Changing a nanobody one residue at a time against a DinB family protein

The nanobody covers a patch where short stretches of helix meet a long, proline-dotted run of loops, with aromatic, polar and acidic side chains close together. The target is a DinB family protein from a Leptospiraceae bacterium, possibly just one domain of it.

Target sequence: MINVILLGHGRLTEYGAKLIADLSEEQMIAEPAPNMNHPAWVFSHLNAYLPIFQQLMKGEAFDDPKDHPFGMQSSPQSDRSIYPSKSEILETYTEGNKAAAELLKSLGVEALQKPVQLERWKTTMPDSGSALGYLMLAHHGTHLGQISAWRRALGLPSV

Starting nanobody: QVQLVESGGGLVQAGGSLRLSCTASGRTSGILLIAWFRQAPGKEREFLATVRWKGDATYYMDSVKGRFTISRDKGKNTVYLQMDSLKPEDTAVYYCTALDLKLFRWTYWGQGTQVTVSS

Computed backbone of the complex, before any changes:
């Protein structure tokens, strides 16, 4: 299980970095179609889960993502200035996902067997393995797929 | 390594106004955002508004948009929450918090200040 998560997550992290590497600061919020999530929001949204990965692996309580300004109840904003710079977003994304992979490797299978401390997740993601598998692979990959499609809509090459 | 201190809470009549202050000290260079949350008796803590620490960008929840204004005094390391048209349901403990850029979570919290809105 650990190796499956580490492989998939590692591949996604490398892909994610490539998806925004060639973007200008202005392109980070471009909206080529209505209601399309843009990279500044998508990557800030993904980054909001980075501390939660650490806390899930340790069985600790964590802030509900609904309360993060880029969390689950947030939506893309047209005002570029609310978001970190592209370099700040990419640094947080790369370093935070690397740290999550390193901690998972260090703790081993025990990190996947912790109780989840957020009540409303307990019925659908009852242990840390369920939550981490979903967030690091499925949620992560879904949002990167949105940016892959966003690139196409903007006329950018595939990566 | 960042301390946040709230002030300005108190008792106010419905329809009135109050201004909360949050002063940051310590190693503030890593702060991305300062925000206000509140917690009413028997309820979960809720996010209200935030402002960029190095800039002027703001974001508000719909429940307070138009009534509350978050602002910042760069020279005093202070963030304000101007609360107008107060209602009894605004009664809560109000918390200041800072989102750390590297940790990307609400890392530092003040102790809170009580706001009570009477009918």
């Amino acid at each position: 299980m650990i190796n499956v998560i580490l492989l998939g997550h590692g591949r996604l992290t490398e892909y994610g970095a490539k998806l925004i590497a060639d973007l200008s600061e202005e392109q980070m919020i471009a909206e080529p179609a209505p209601n399309m999530n843009h990279p500044a929001w998508v990557f800030s949204h993904l980054n909001a889960y980075l501390p939660i990965f650490q806390q899930l692996m340790k069985g600790e309580a964590f802030d509900d993502p609904k309360d993060h300004p880029f969390g689950m109840q947030s939506s893309p904003q047209s005002d570029r200035s609310i978001y970190p710079s592209k370099s700040e977003i990419l640094e947080t994304y790369t370093e935070g996902n690397k740290a999550a992979a390193e901690l998972l490797k260090s703790l081993g299978v025990e990190a996947l067997q912790k109780p989840v401390q957020l009540e409303r997740w307990k019925t659908t993601m009852p242990d840390s393995g369920s939550a981490l598998g979903y967030l690091m692979l499925a949620h992560h990959g879904t949002h990167l797929g949105q940016i892959s499609a966003w690139r196409r809509a903007l006329g950018l090459p595939s990566v | 390594q960042v301390q946040l201190v709230e002030s300005g809470g108190g008792l106010v009549q419905a329809g009135g106004s109050l201004r909360l202050s949050c002063t940051a000290s310590g190693r503030t260079s890593g702060i991305l955002l300062i925000a206000w949350f509140r917690q009413a008796p028997g309820k979960e803590r809720e996010f209200l508004a935030t402002v960029r620490w190095k800039g002027d960008a703001t974001y508000y929840m719909d429940s307070v948009k138009g009534r509350f204004t978050i602002s910042r005094d760069k020279g005093k390391n202070t963030v304000y929450l101007q609360m107008d048209s107060l209602k009894p349901e605004d009664t809560a403990v109000y918390y200041c918090t800072a989102l750390d850029l590297k940790l990307f979570r609400w890392t530092y919290w003040g102790q809170g200040t009580q706001v009570t809105v009477s009918s």

Every structure and effect described here is a computational prediction, judged at the interface, and none is a measurement. Residues are numbered sequentially along each chain, not by an antibody scheme. Each mutant is made from the working design, meaning the best one so far, and compared with it. All changes are in the nanobody.

1. Problem: Arg105 in CDR3 rests against the target's Pro51. Is the R105K mutant predicted to lose or gain affinity? Solution: It gains predicted affinity and becomes the working design. Lysine keeps both the positive charge and the Pro51 contact. Its slimmer tip may fit more easily, but the contacts show no clear cause.

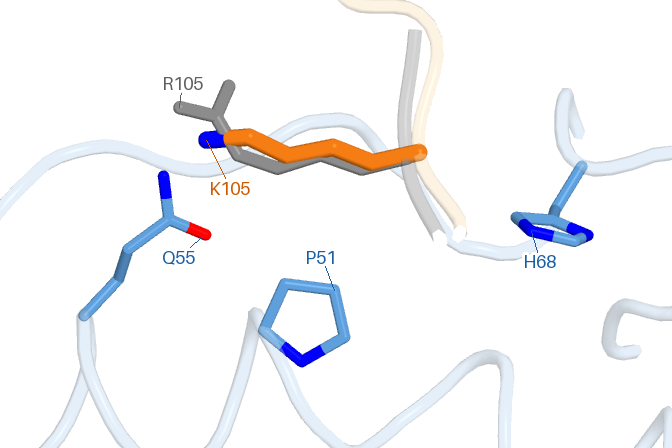
R105K, with the old side chain in gray, the new one in orange and the target's Pro51, Gln55 and His68 in blue. In every panel, a dashed line is a polar contact in that particular model; a bond that most other predictions lack is treated as absent in the text.

2. Problem: Leu101 in CDR3 lies against the target's Pro84 and Glu88. What does L101V do to the modelled strength of the complex? Solution: It weakens it, so leucine stays. Valine keeps Glu88 and makes a backbone hydrogen bond to the target's Thr92, but loses Pro84. The shorter side chain probably cannot span both of leucine's partners.

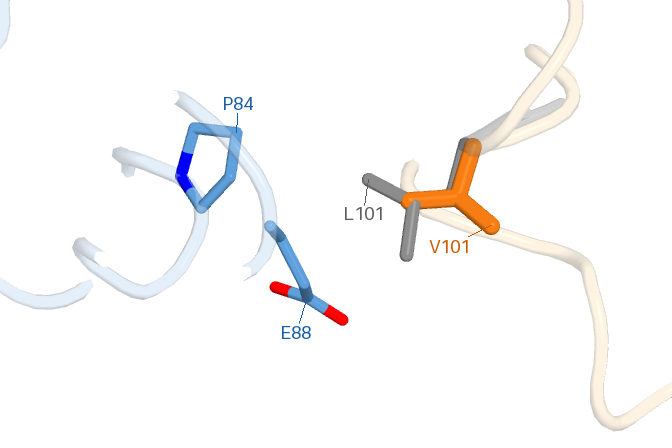
L101V beside the target's Pro84 and Glu88.

3. Problem: Ala57 in CDR2 sits against the target's Ser81 and Ile82. How does A57Y change predicted binding? Solution: It erodes it, and alanine stays. Tyrosine adds the target's Asp79, and the nanobody's Arg52 settles against Ser81. Elsewhere, however, Phe37 loses the target's Asp67 and Leu99 loses His68. Making room for the ring may shift the nanobody away from those partners.

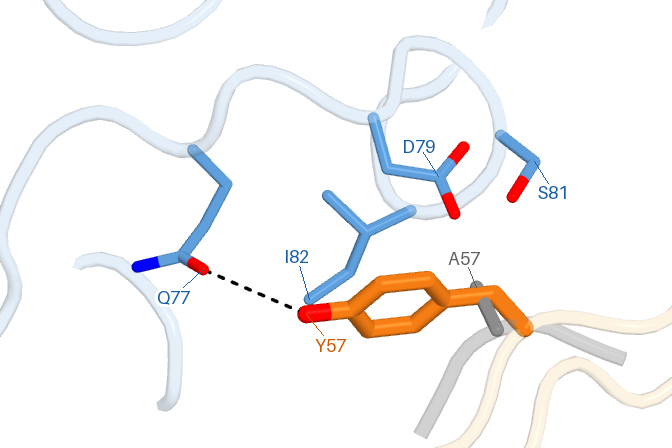
A57Y with the target's Gln77, Asp79, Ser81 and Ile82.

4. Problem: Phe104 in CDR3 nestles among the target's Ser44, Asn47, Ala48, His68, Phe70 and Thr92, with a backbone hydrogen bond to His68. How would you characterise the impact of F104E on the modelled bound state? Solution: It is severely destabilised, and the mutant is dropped. No reliable placement of the nanobody emerges. Glutamate likely fails twice over, removing the ring and bringing a charge into an enclosed site.

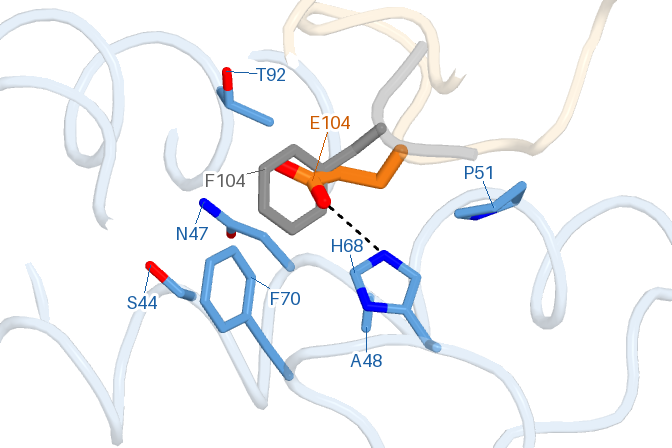
F104E among the target's Ser44, Asn47, Ala48, Pro51, His68, Phe70 and Thr92.

5. Problem: Leu103 in CDR3 only grazes the target's Pro51. Does L103M lose or gain predicted affinity? Solution: Neither, so the working design stands. Methionine brushes Pro51 just as lightly. With so little contact, trading one greasy side chain for another probably has little to act on.

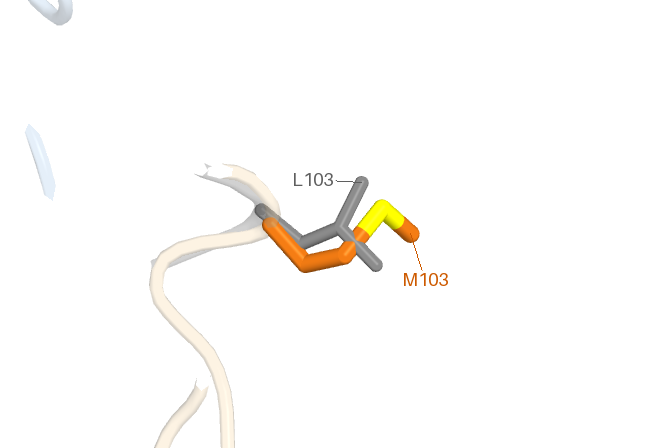
L103M, with no target residue near enough to be drawn.

6. Problem: A57L replaces the CDR2 alanine that meets the target's Ser81 and Ile82. What does it do to the computed strength of the complex? Solution: It weakens it greatly and is discarded. The model no longer settles on a convincing arrangement. Space here seems tight, though size cannot be the whole story, since the larger tyrosine does less harm. Perhaps a flat ring can lie along the target's loop where a forked side chain cannot.

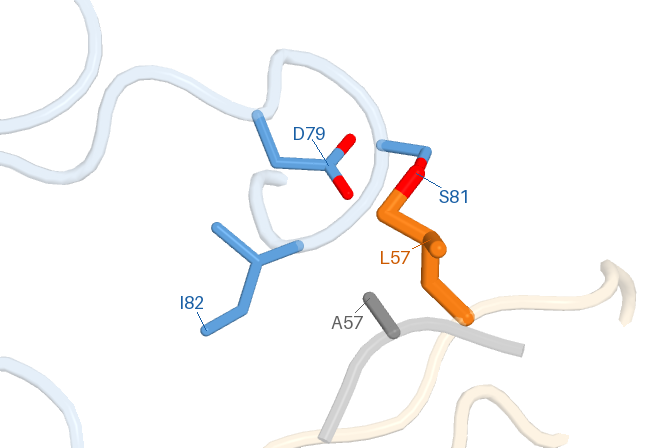
A57L near the target's Asp79, Ser81 and Ile82.

7. Problem: F104D puts aspartate in place of the ring held between the target's Ser44, Asn47, Ala48, His68, Phe70 and Thr92. How does it change predicted binding? Solution: It erodes it badly, so phenylalanine stays. As with glutamate, the complex cannot be modelled with confidence. A short acid would leave much of the site empty, and its charge is costly to take out of water.

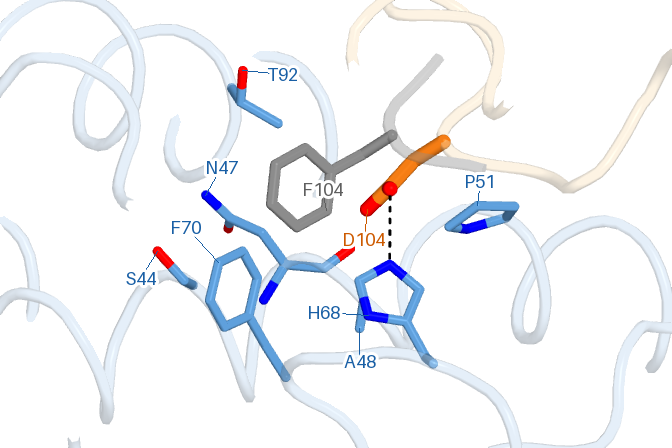
F104D among the target's Ser44, Asn47, Ala48, Pro51, His68, Phe70 and Thr92.

8. Problem: L103R puts a charge where the nanobody's leucine skims the target's Pro51. What is its impact on the modelled bound state? Solution: The bound state is essentially unaltered, and leucine is kept. Arginine also makes only glancing contact with Pro51. The position probably faces mostly into solvent, where a long charged side chain is comfortable.

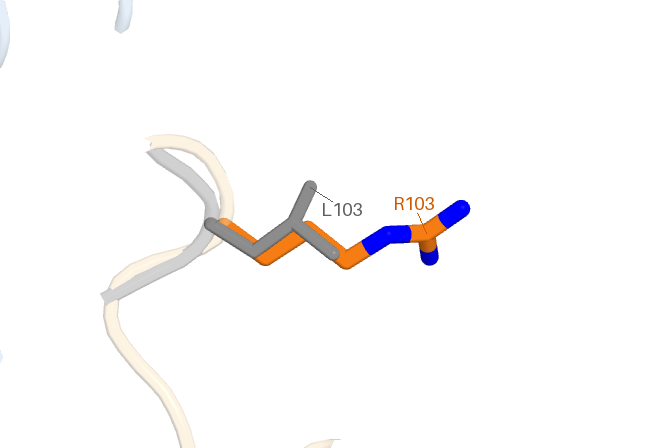
L103R, with no target residue close enough to appear.

9. Problem: Leu99 in CDR3 presses against the target's His68 and Pro69. Is L99Q expected to lose or gain affinity? Solution: It loses a great deal of predicted affinity and is set aside. Its position on the target becomes uncertain. Glutamine is roughly leucine's size, which suggests that the two target rings need a nonpolar partner, and that an amide is a poor substitute.

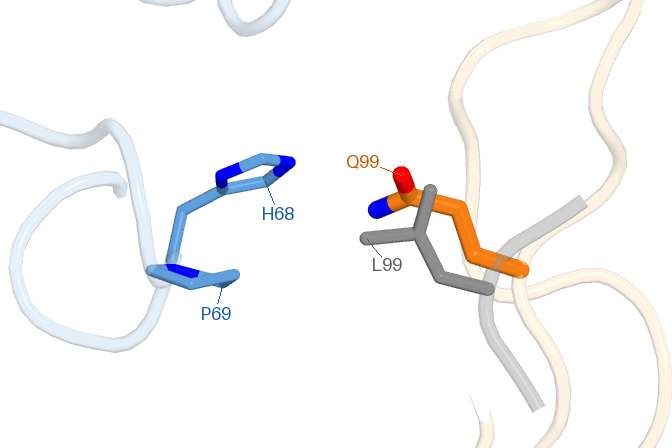
L99Q against the target's His68 and Pro69.

10. Problem: L103T places threonine at the CDR3 position where leucine lightly brushes the target's Pro51. What does it do to the predicted strength of the complex? Solution: It weakens it, so leucine stays. The faint Pro51 contact survives, but others shift. The nanobody's Phe47 gains the target's Asp67, and Thr50 and Tyr59 gain Pro69, while Leu99 loses Pro69 and Phe104 loses its packing against His68. Unlike leucine, methionine and arginine, threonine branches right next to the backbone, which may reshape CDR3.

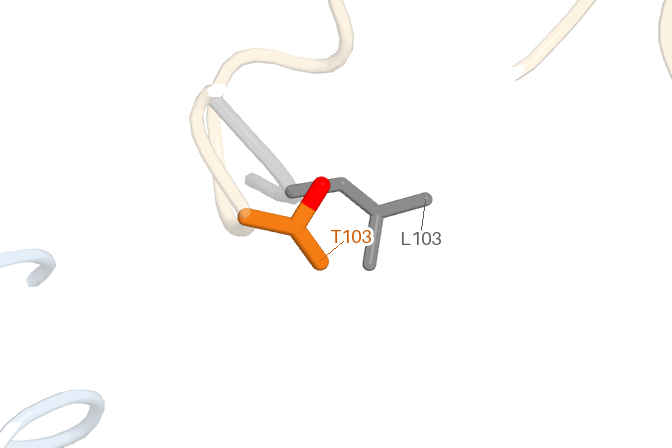
L103T, with no target residue within drawing range.

11. Problem: Lys102 in CDR3 has no lasting contact with the target. How does K102L change computed binding? Solution: It erodes it, and lysine is retained. Leucine makes only fleeting contact with the target's Glu91 and Thr92. A positive charge plausibly suits the neighbourhood of that glutamate better than an exposed greasy group does.

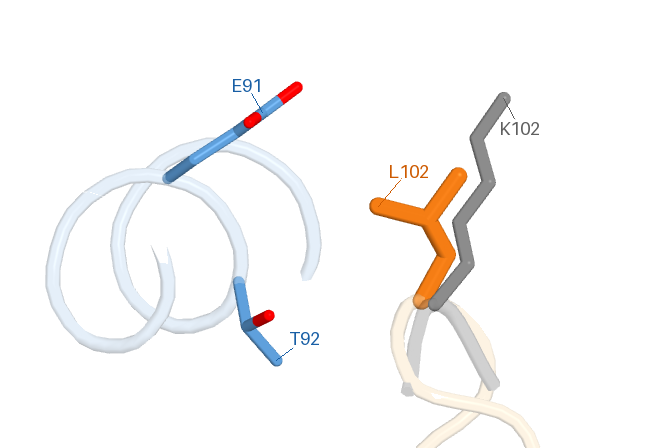
K102L near the target's Glu91 and Thr92.

12. Problem: F104N offers a neutral amide to the site where the nanobody's phenylalanine meets the target's Ser44, Asn47, Ala48, His68, Phe70 and Thr92. How would you describe its impact on the predicted bound state? Solution: It is strongly destabilised, and the change is rejected. Asparagine hydrogen bonds to the backbone of Asn47, but the ring's contacts are gone. The nanobody's Phe47 gains the target's Asp67, while Leu99 loses Pro69. Charge alone therefore seems not to explain the two acids: losing the ring is costly in itself.

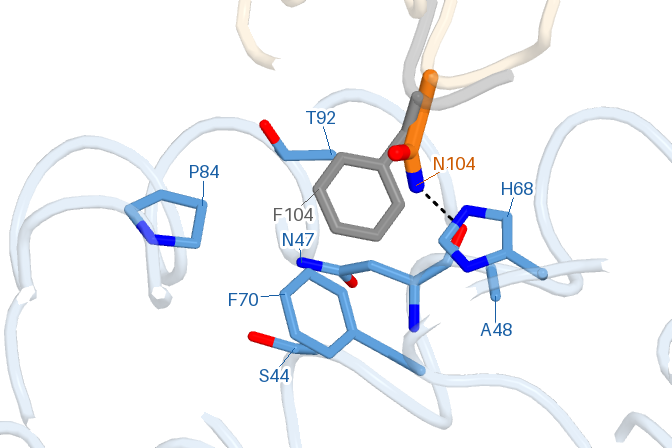
F104N among the target's Ser44, Asn47, Ala48, His68, Phe70, Pro84 and Thr92.

13. Problem: Leu32 in CDR1 leans on the target's Pro84. Does L32F lose or gain predicted affinity? Solution: It gains a great deal, and L32F/R105K becomes the working design. Phenylalanine keeps Pro84 and also reaches the target's Phe70 and Tyr83. The nanobody's Phe104 meanwhile trades Thr92 for Pro84, so both rings now touch Phe70 and Pro84. The larger, flat side chain probably completes a cluster of aromatic and proline rings across the interface.

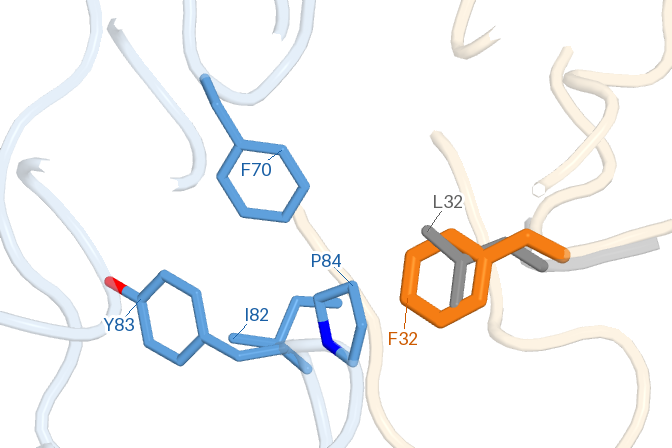
L32F with the target's Phe70, Ile82, Tyr83 and Pro84.

14. Problem: Phe32 in CDR1 now contacts the target's Phe70, Tyr83 and Pro84. What does F32V do to the modelled strength of the complex? Solution: It weakens it sharply, so phenylalanine stays. No trustworthy binding arrangement is found. Valine is nonpolar but likely too short to bridge these three residues.

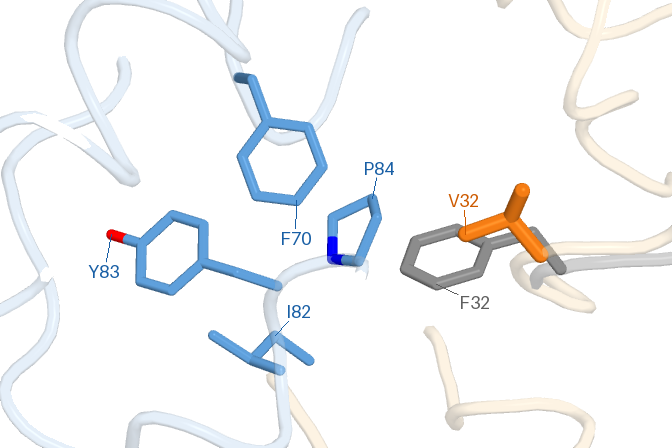
F32V with the target's Phe70, Ile82, Tyr83 and Pro84.

15. Problem: Phe104 in CDR3 now touches the target's Ser44, Asn47, Ala48, His68, Phe70 and Pro84, and keeps its backbone hydrogen bond to His68. How does F104H change predicted binding? Solution: It erodes it severely and is not kept. The nanobody's placement is again unreliable. Histidine supplies a ring, but a smaller and more polar one. Taken with glutamate, aspartate and asparagine, this suggests that the site needs nonpolar bulk.

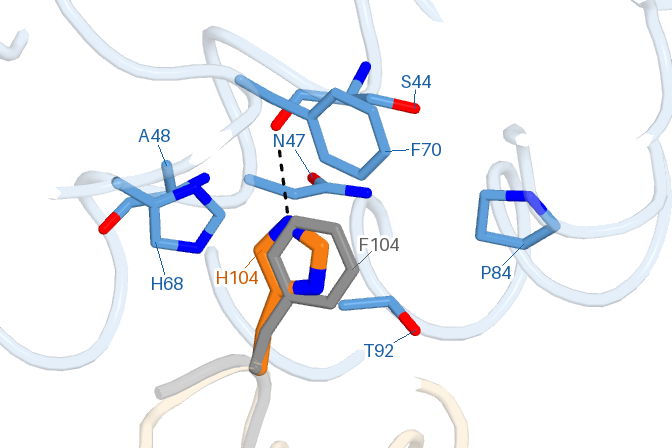
F104H among the target's Ser44, Asn47, Ala48, His68, Phe70, Pro84 and Thr92.

16. Problem: F32I sets isoleucine where the CDR1 ring meets the target's Phe70, Tyr83 and Pro84. What is its impact on the computed bound state? Solution: It is heavily destabilised, and phenylalanine remains. The prediction yields no dependable complex, although the original leucine, an isomer, did contact Pro84. Shape evidently matters as well as greasiness, and the early branch shared by isoleucine and valine may fit poorly here.

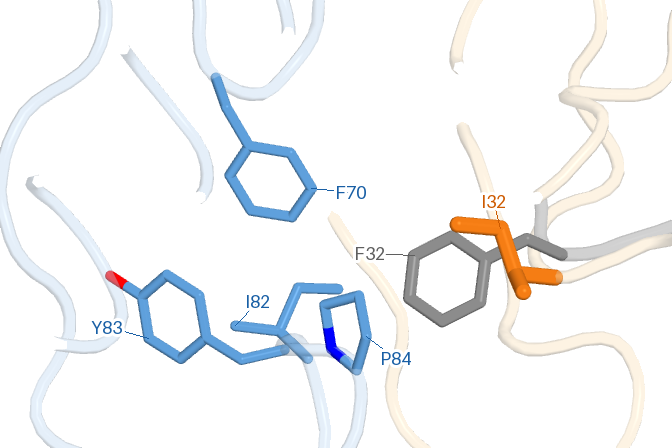
F32I with the target's Phe70, Ile82, Tyr83 and Pro84.

17. Problem: A57G removes the CDR2 methyl group that rests on the target's Ser81 and Ile82. Is it predicted to lose or gain affinity? Solution: Neither, and alanine is kept. Glycine gives up that packing but makes a backbone hydrogen bond to Ser81, and the nanobody's Lys102 forms a salt bridge with the target's Glu91. These gains and losses may roughly cancel.

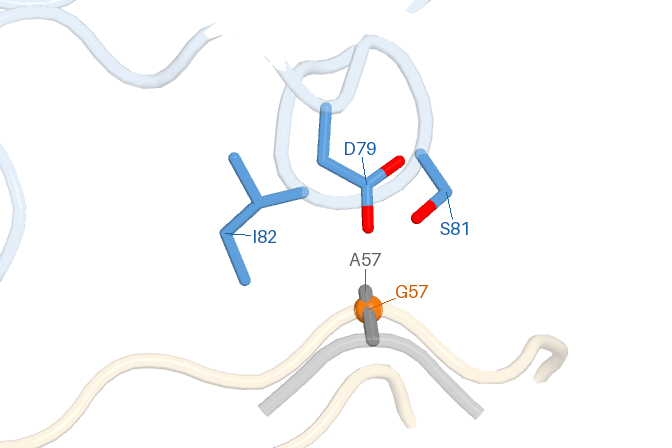
A57G near the target's Asp79, Ser81 and Ile82.

18. Problem: F32R swaps the CDR1 ring that contacts the target's Phe70, Tyr83 and Pro84 for arginine. What does it do to the predicted strength of the complex? Solution: It weakens it drastically, so phenylalanine stays. The model cannot place the nanobody with any assurance. Arginine has the reach, but probably brings a water-loving charge into a largely nonpolar cluster.

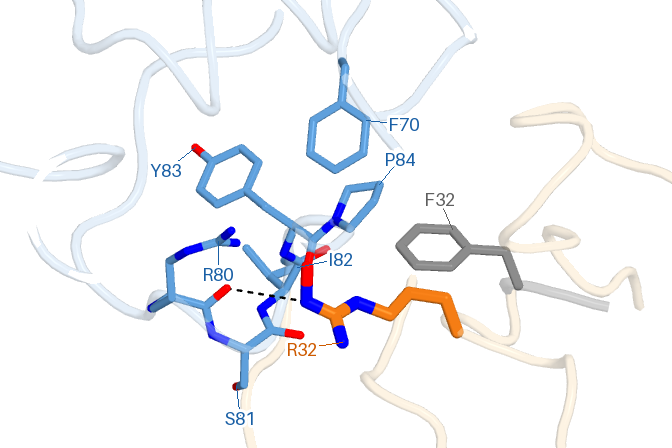
F32R with the target's Phe70, Arg80, Ser81, Ile82, Tyr83 and Pro84.

The best design overall is L32F/R105K. Its interface is modelled with confidence, and it is predicted to bind far better than the starting nanobody, with L32F providing the larger step.

Final nanobody: QVQLVESGGGLVQAGGSLRLSCTASGRTSGIFLIAWFRQAPGKEREFLATVRWKGDATYYMDSVKGRFTISRDKGKNTVYLQMDSLKPEDTAVYYCTALDLKLFKWTYWGQGTQVTVSS

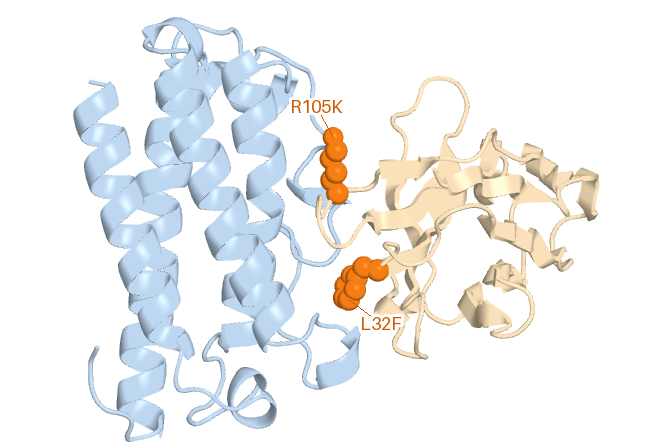
The whole final complex, with the target in pale blue, the nanobody in pale orange and the changed side chains, Phe32 and Lys105, as orange spheres.

So what does this target want from a binder? Above all, the predictions favor phenylalanine at nanobody positions 32 and 104. Both meet the target's Phe70 and Pro84, with Phe32 extending to Tyr83 and Phe104 to His68 and the helix bearing Ser44, Asn47 and Ala48. They also favor leucine at 99, against the target's His68 and Pro69, and at 101, spanning Pro84 and Glu88. Lysine is preferred to arginine at 105 and to leucine at 102. Position 57 does best with alanine or glycine, while 103 accepts leucine, methionine or arginine.

Around these, the nanobody's Arg52 and Trp106 hydrogen bond to the target's backbone at Ser81 and Asp67 respectively. Its Leu33 meets Pro69, Phe37 and Phe47 meet Asp67, and Tyr59 meets Gln77, though none of these positions is tested by a change.

The predictions argue against polar or charged side chains at 104, glutamine at 99, arginine at 32 and bulk at 57. They also disfavor side chains that branch next to the backbone wherever these are tried: valine or isoleucine at 32, valine at 101 and threonine at 103.